# A nanobody against bacterial RNA pyrophosphohydrolase

The nanobody covered a mixed surface on bacterial RNA pyrophosphohydrolase: an acidic, proline-rich loop, a charged helix, and a patch of aromatic and aliphatic side chains bordered by arginines.

Target sequence: MIDSEGFRPNVGIILANDNGQVLWAKRIGHNAWQFPQGGIHFGETPEQALYRELREEVGLLPEHVQIIAQTKGWLRYRLPHRYIRPDSDPVCIGQKQKWFLLKLTASTRHIQLNLSDPPEFDEWQWVSYWYPLGQVVNFKRDVYRKAMMELCMLLPQQQTFEKSSL

Starting nanobody: EVQLVESGGGLVQPGGSLTLSCAASGSSLRIRDAAWYRQAPGKKRELVAEISAGGSTGYMDSVKGRFTISRDNAKNSVYLQMNSLRAEDTAVYYCAARLDHEIPGILSHWGQGTLVTVSS

Structure prediction before any mutation:
């Protein structure tokens, strides 16, 4: 549902492994990589939407992950003007997102991109925590930066980062 | 250019049923996410039902238990089954969808609408 300011509510997912790497996925039919994300349905809480998107896009169930943290407020991005349909009612001008940091607590064999038809992603990889910020499409970069800055202190393997600085 | 084409609207008595259909034509692009909106005379367009690529659904409160959104990926189509229709359901119904390669979470395509009239 689009809010009174023109933003569609959405969740973003940062899924980390024990080494502090995060899941980075490629949209099917594109050379465009992103964190998993999806809209919040009518009557869903952000957490309900999180688990639904996790299952639909990544094939993971609630028992396969642990919620470590979420962002405290909404982070907004505006669509490029070419994607705005001014003749629609309501007009969608962007998305507002809540971001979750999850830890994978199950084997990576549970990650399955083909459970939805059509699937959203066709590849995934583990990347360093900050790698996505340099790769994400420009109009999402500010939201990625804010979410990742808010959540970075809770990332598993904080000890590994401190060791590398010595 | 891709067009969403709605069909199945018409005149129906209170308590009756209609099935609305929405098909993407003029392209091989698949429907990823979709929704039905409606607009009654003199009112703002409102979301009625939505369906994700994975088949998860959401409904506005006034239609829960009466309306069912569904999809048929083989036909590249979305449906709205409307049961127990009431005079307040009278509106133009619009299909909206996100297709392949479009920004996730944004419904970029809209149909022209199909009129549903609930009247005795």
């Amino acid at each position: 549902m689009i809010d009174s300011e023109g933003f569609r509510p959405n969740v973003g997912i940062i899924l980390a492994n024990d080494n502090g790497q995060v899941l980075w996925a490629k949209r099917i039919g594109h050379n465009a990589w992103q964190f998993p994300q999806g809209g919040i349905h009518f009557g869903e809480t952000p957490e309900q939407a999180l688990y639904r998107e996790l299952r639909e896009e990544v094939g993971l169930l609630p028992e396969h992950v642990q919620i470590i943290a979420q962002t405290k407020g909404w982070l907004r991005y505006r669509l490029p003007h070419r994607y705005i349909r001014p003749d629609s009612d309501p007009v969608c001008i962007g998305q507002k997102q809540k971001w979750f940091l999850l830890k994978l607590t199950a084997s990576t064999r549970h990650i399955q991109l083909n459970l939805s038809d059509p699937p959203e992603f066709d590849e995934w990889q583990w990347v360093s925590y900050w790698y996505p910020l340099g790769q994400v499409v420009n109009f999402k970069r500010d939201v990625y930066r804010k979410a990742m800055m808010e959540l970075c202190m809770l990332l598993p393997q904080q000890q590994t980062f401190e060791k590398s600085s010595l | 250019e891709v067009q969403l084409v709605e069909s199945g609207g018409g005149l129906v008595q209170p308590g009756g049923s209609l099935t609305l259909s929405c098909a993407a034509s003029g392209s091989s692009l698949r429907i990823r996410d979709a929704a039905w909106y409606r607009q009654a005379p003199g009112k703002k367009r409102e979301l009625v039902a939505e369906i994700s690529a994975g088949g998860s659904t959401g409904y506005m409160d006034s239609v829960k238990g009466r309306f069912t959104i569904s999809r048929d990926n083989a036909k590249n189509s979305v449906y709205l089954q409307m049961n127990s229709l009431r005079a307040e359901d009278t509106a133009v119904y619009y299909c909206a969808a996100r297709l392949d390669h479009e920004i996730p979470g944004i419904l970029s395509h809209w149909g022209q609408g199909t009129l549903v009239t609930v009247s005795s």

Residues are numbered sequentially along each chain, not by an antibody scheme. All structures and effects on binding were computed predictions, not measurements.

At the start, CDR1 lay against target P118 and P119, while CDR2 met target H41, F42, R52 and E56. CDR3 ran from target R27 and H30 to the hydrophobic patch around L79, Y83 and F139. Each variant was made from the running best, initially this starting nanobody.

## Variant 1: H101->G

H101->G in CDR3 was predicted to be neutral. The histidine had rested on target G29 and H30, hydrogen bonding to H30 through both backbone and side chain, whereas glycine only grazed R27 and H30. Those contacts apparently added little, and the mutation was not kept.

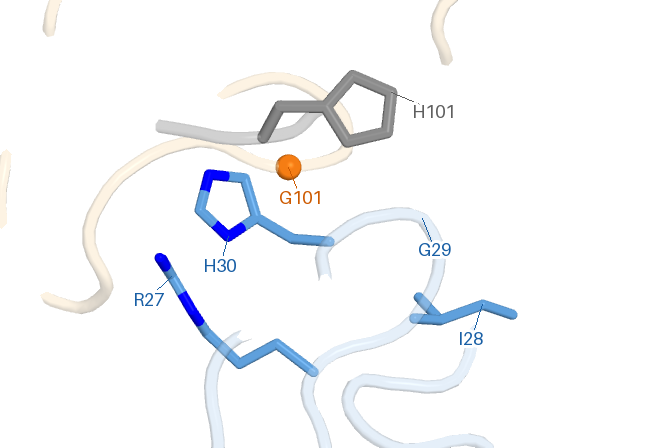
H101->G beside target R27, I28, G29 and H30, with the old side chain gray, the new residue orange and the target's residues blue. In every panel, a dashed line is a polar contact in that particular model; the text counts only contacts that most of the models share.

## Variant 2: R32->V, A53->F, Y59->E

With R32->V in CDR1 and A53->F and Y59->E in CDR2, predicted binding was far weaker. The nanobody could not be placed reliably. Losing R32's hydrogen bond to the target P119 backbone, or crowding target D117 and P118 with phenylalanine, might have been responsible, but no mutation was isolated.

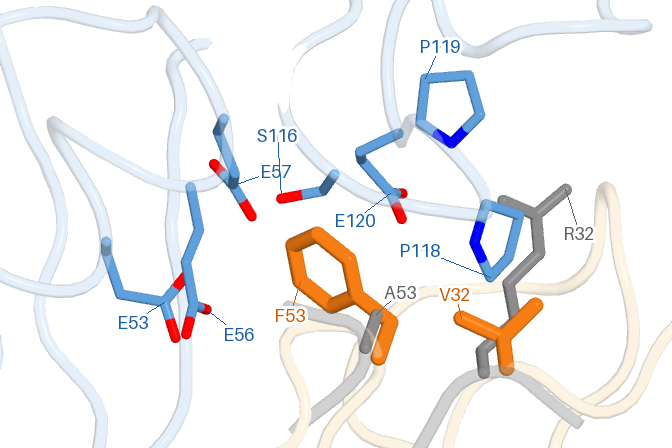
A53->F and R32->V near target E56, E57, P118, P119 and E120.

## Variant 3: H101->Y

H101->Y left predicted binding about the same and was not kept. Tyrosine lay against target I28, G29 and H30, with backbone hydrogen bonds to R27 and H30. Since glycine, histidine and tyrosine fared alike, side-chain size seemed unimportant here.

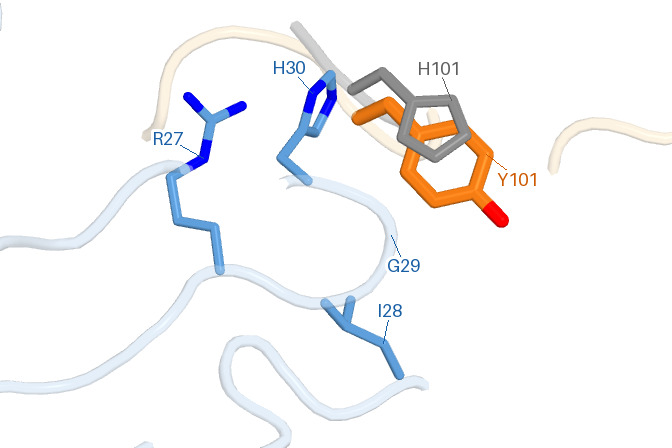
H101->Y with target R27, I28, G29 and H30.

## Variant 4: P104->Y

P104->Y in CDR3 was predicted to boost binding and became the running best. Proline had leaned on target R27. Tyrosine kept the backbone hydrogen bond to target Q95, added one to Y77, and settled against L79, P80, Y83 and F139. Its broad ring probably covered this hydrophobic patch better. Elsewhere, binder R32 gained a salt bridge to target E120, while binder I103 left target Y83.

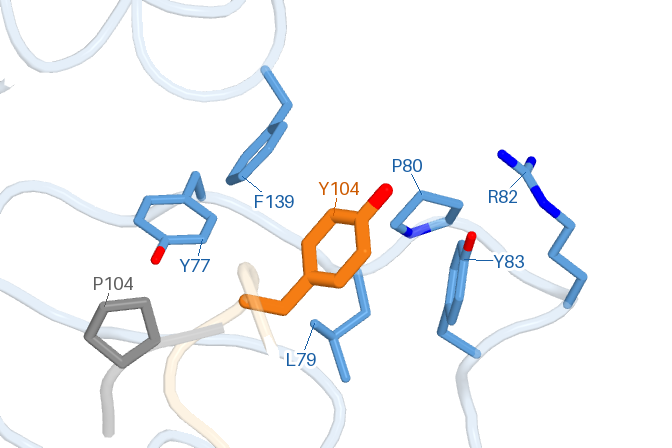
P104->Y among target Y77, L79, P80, Y83 and F139, with the old binder laid onto the new pose.

## Variant 5: A53->S, Y104->P, I106->V

The combination of A53->S, Y104->P and I106->V was predicted to bind worse. Serine, like alanine, hardly reached the target, and valine kept target L79 but lost C92. Proline gave up tyrosine's hydrophobic contacts and returned to target R27. That reversal was the likeliest cause, given variant 4.

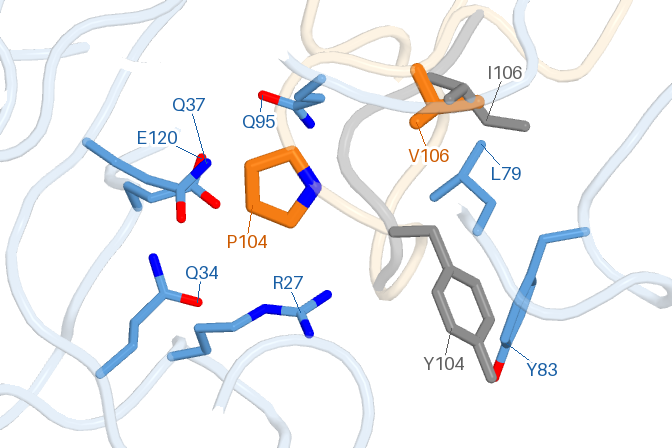
Y104->P and I106->V near target R27, L79, Y83 and Q95, with the old binder laid onto the new pose.

## Variant 6: R30->K, I31->Y

R30->K and I31->Y in CDR1 made the nanobody far less likely to bind, by the model. Binder R30 had formed a salt bridge with target D117, and binder I31 had just brushed P118. No dependable pose emerged. Because lysine preserves the charge, tyrosine's bulk was a plausible but untested cause.

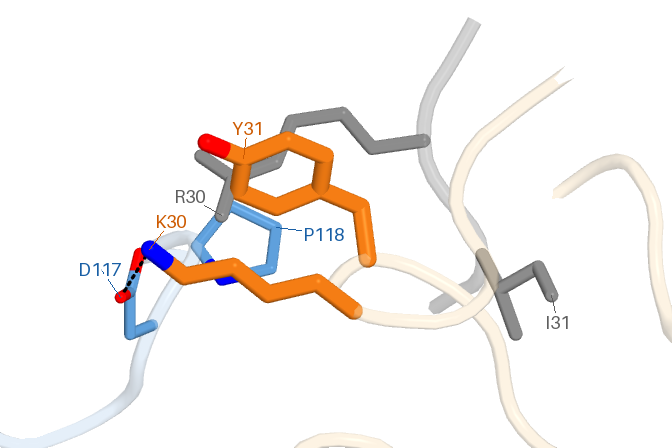
I31->Y and R30->K beside target D117 and P118.

## Variant 7: G58->L

G58->L in CDR2 was predicted to diminish binding. Glycine had scarcely met the target, whereas leucine reached target M1 and F42. However, binder E50 lost its contact with target H41 and its hydrogen bond to the F42 backbone, and binder R45 approached the like-charged target R85. The added bulk seemed to disturb the surrounding fit.

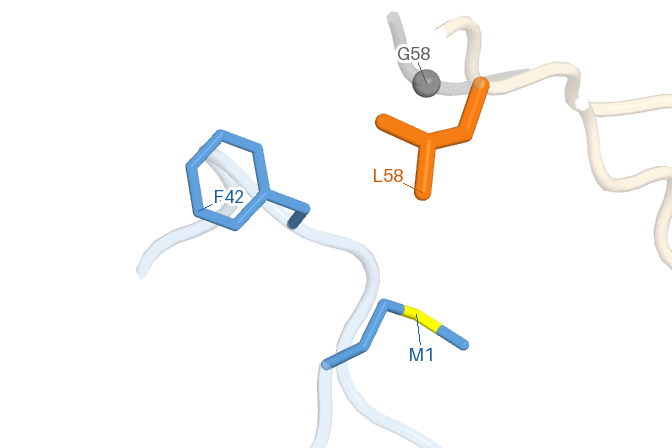
G58->L with target M1 and F42.

## Variant 8: E50->T, S52->N, I103->Y

Together, E50->T, S52->N and I103->Y were predicted to be strongly deleterious. Binder E50 and S52 had hydrogen bonded to the target's F42 backbone and E56, respectively, while binder I103 made only glancing contacts. The new pose was too uncertain to interpret, so lost CDR2 bonds and CDR3 crowding both remained possible.

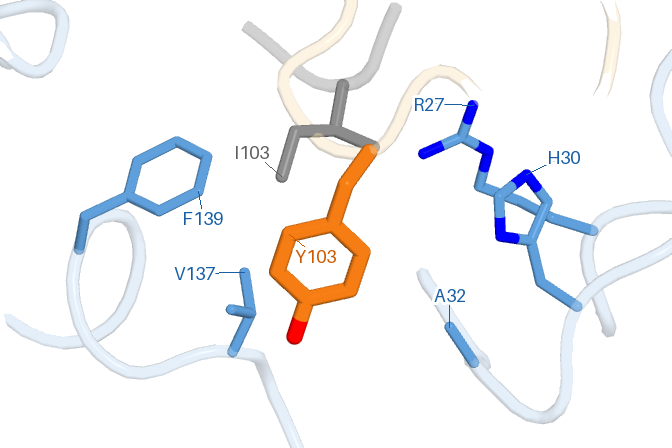
I103->Y near target R27, H30, A32, V137 and F139.

## Variant 9: H101->G, I103->T

Pairing H101->G with I103->T made little difference to predicted binding, and neither was kept. Histidine had no stable contact in the running best. Glycine picked up a backbone hydrogen bond to target H30 as binder D100 lost one, possibly an even trade. Threonine, like isoleucine, only skimmed the surface.

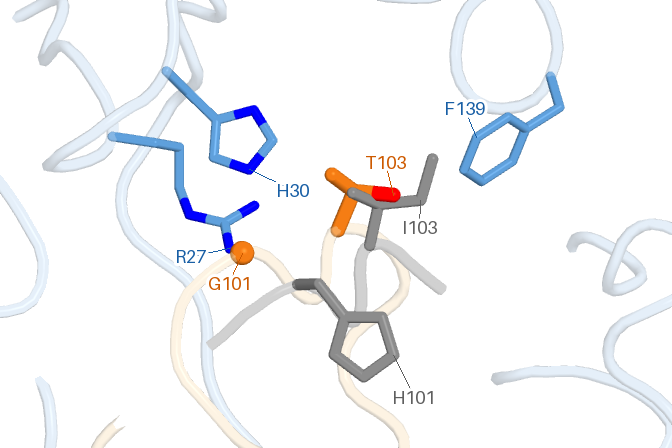
I103->T and H101->G with target R27, H30 and F139.

## Variant 10: R30->V, R32->H, I106->D

Predicted binding was weaker with R30->V, R32->H and I106->D. Both CDR1 positions still touched target P118, but their salt bridges to D117 and E120 disappeared. Aspartate exchanged isoleucine's packing against target L79 and C92 for a salt bridge to R8 and a hydrogen bond to Q95. These gains may not have repaid the lost contacts and the cost of stripping water from a carboxylate.

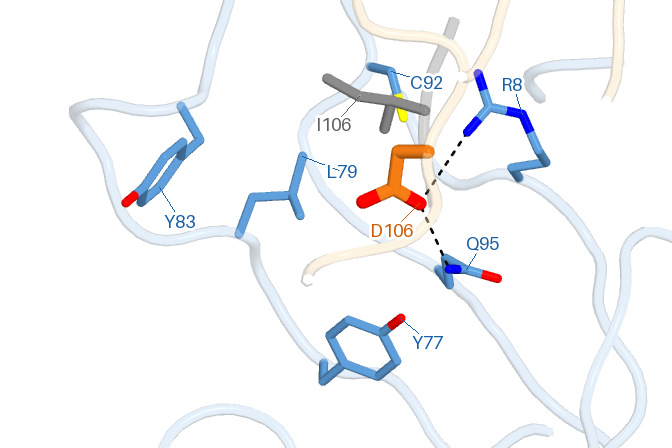
I106->D among target R8, L79, C92 and Q95.

## Variant 11: D100->I, E102->D, S108->L

The CDR3 mutations D100->I, E102->D and S108->L were jointly predicted to be beneficial, and all were carried forward. Position 100 traded a backbone hydrogen bond to target H30 for packing against I28 and P118, nonpolar partners suited to isoleucine. Binder D102 retained the backbone bond to target R27, while L108 lost serine's backbone bond to target R85. Binder I103 also gained target H30, and Y104 gained target V137. Better packing along the loop may explain the result, though no single mutation could be credited.

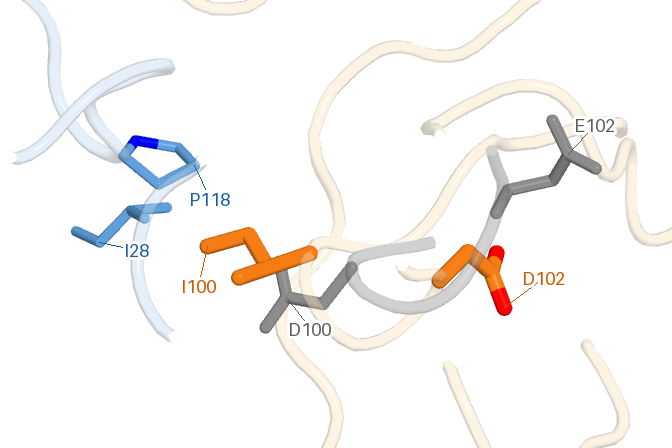
D100->I and E102->D with target I28 and P118.

## Variant 12: S28->T

S28->T in CDR1 was predicted to be neutral and was not kept. Neither residue held a lasting contact with the target, so the extra methyl group presumably had nothing to engage.

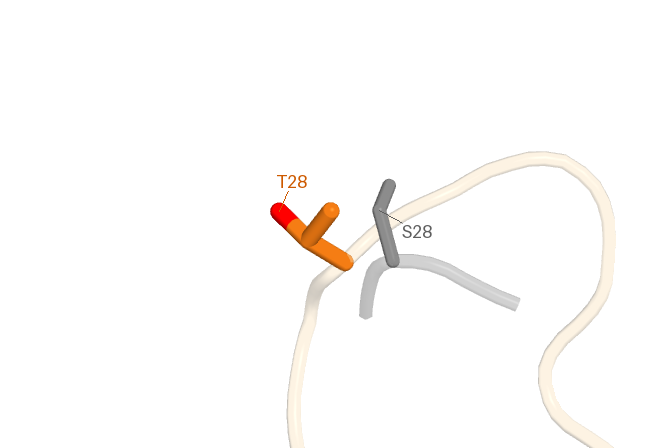
S28->T, with no target residue close enough to be drawn.

## Variant 13: R30->G

With R30->G, predicted binding was essentially unchanged, and the running best stayed. Glycine lost both the salt bridge to target D117 and the contact with P118. The ion pair was apparently dispensable, as is common where water competes for both charges.

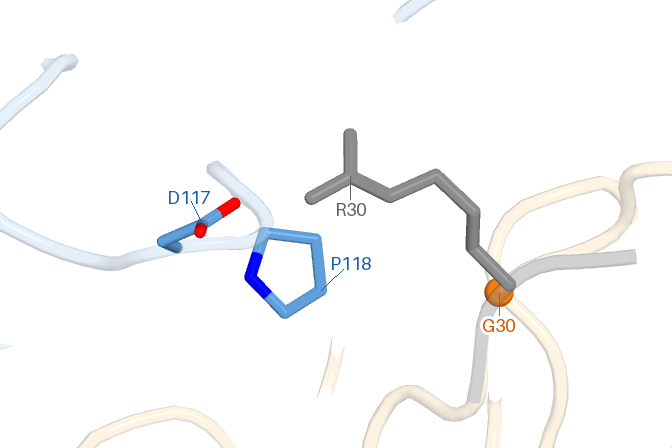
R30->G beside target D117 and P118.

## Variant 14: Y104->G

The Y104->G variant was predicted to bind worse. By now the tyrosine sat against target A32, V137 and F139, with a backbone hydrogen bond to R27. Glycine offered only a backbone bond to target K140, and binder I106 slipped off target Y83. As with proline, removing the ring probably left the patch less well covered.

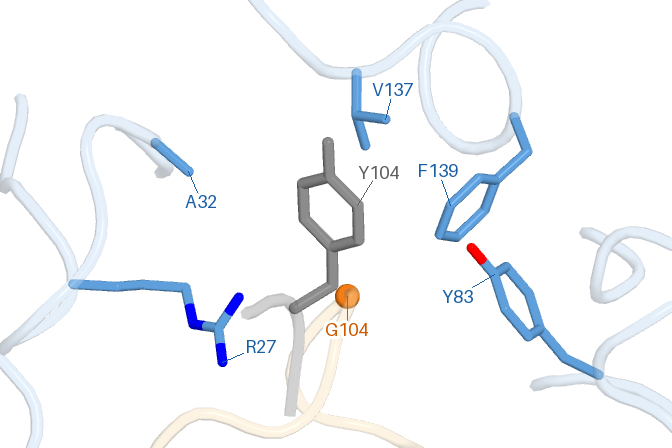
Y104->G among target R27, A32, Y83, V137 and F139.

## Variant 15: I31->L, L107->I

I31->L with L107->I was more likely to bind, by the model, and became the running best. Position 31 still only brushed target P118, and position 107 still rested on target Y83. The swaps changed only side-chain branching, and the contacts did not explain the gain.

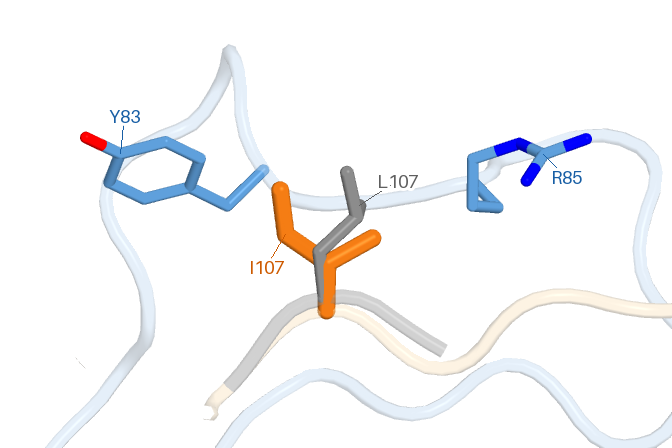
L107->I beside target Y83 and R85.

## Variant 16: R30->Y, I51->S, I107->Y

R30->Y, I51->S and I107->Y were together predicted to diminish binding greatly. Binder Y30 lost the salt bridge to target D117, although variant 13 had tolerated that loss. Binder Y107 kept target Y83 and added packing and a hydrogen bond to R85. Serine lost only isoleucine's faint contact with target H41, and binder R98 approached the like-charged target R27. These changes hardly explained so large a drop. Position 51 usually faces a nanobody's core, so serine may have loosened CDR2.

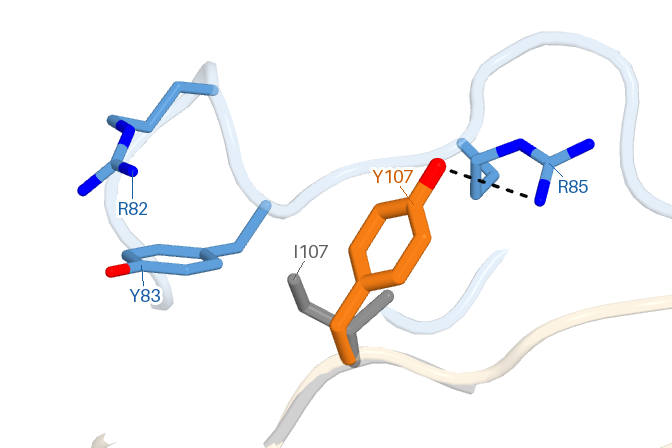
I107->Y with target R82, Y83 and R85.

## The overall best and what the target wants

Variant 15 was the overall best, with a confidently modelled interface and far stronger predicted binding than the start. It carried I31->L, D100->I, E102->D, P104->Y, L107->I and S108->L.

Final nanobody: EVQLVESGGGLVQPGGSLTLSCAASGSSLRLRDAAWYRQAPGKKRELVAEISAGGSTGYMDSVKGRFTISRDNAKNSVYLQMNSLRAEDTAVYYCAARLIHDIYGIILHWGQGTLVTVSS

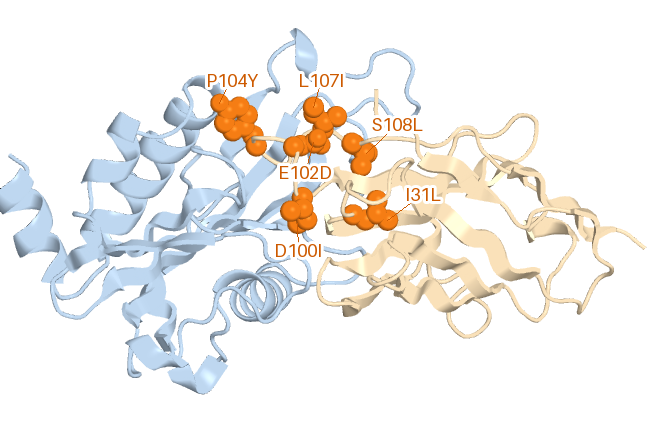
The final complex, with the target pale blue, the binder pale orange and the side chains that differ from the start as orange spheres.

The predictions favored a CDR3 that combined backbone hydrogen bonds to target R8, R27 and H30 with hydrophobic packing. The clearest preference was for tyrosine over proline or glycine at binder position 104, which ended against target A32, Y83, V137 and F139. Aliphatic residues surrounded it, though none was tested alone: I100 on target I28 and P118, I106 on target L79, Y83 and F139, and I107 on target Y83.

Beyond CDR3, the favored design paired binder R32 with the acidic target E57 and E120, and kept hydrogen bonds from binder E50 and S52 to target F42 and E56. Its framework residues Y37, R45 and W110 covered the target loop from S88 to P90. Binder positions 28 and 101 tolerated the substitutions tried, and position 30 accepted glycine.

The predictions argued against removing the ring at binder position 104 or adding leucine's bulk at 58. More tentatively, since these mutations came in groups, they disfavored replacing binder R32, E50, I51 or S52, placing aspartate at 106, and introducing large aromatics at 31, 53, 103 or 107.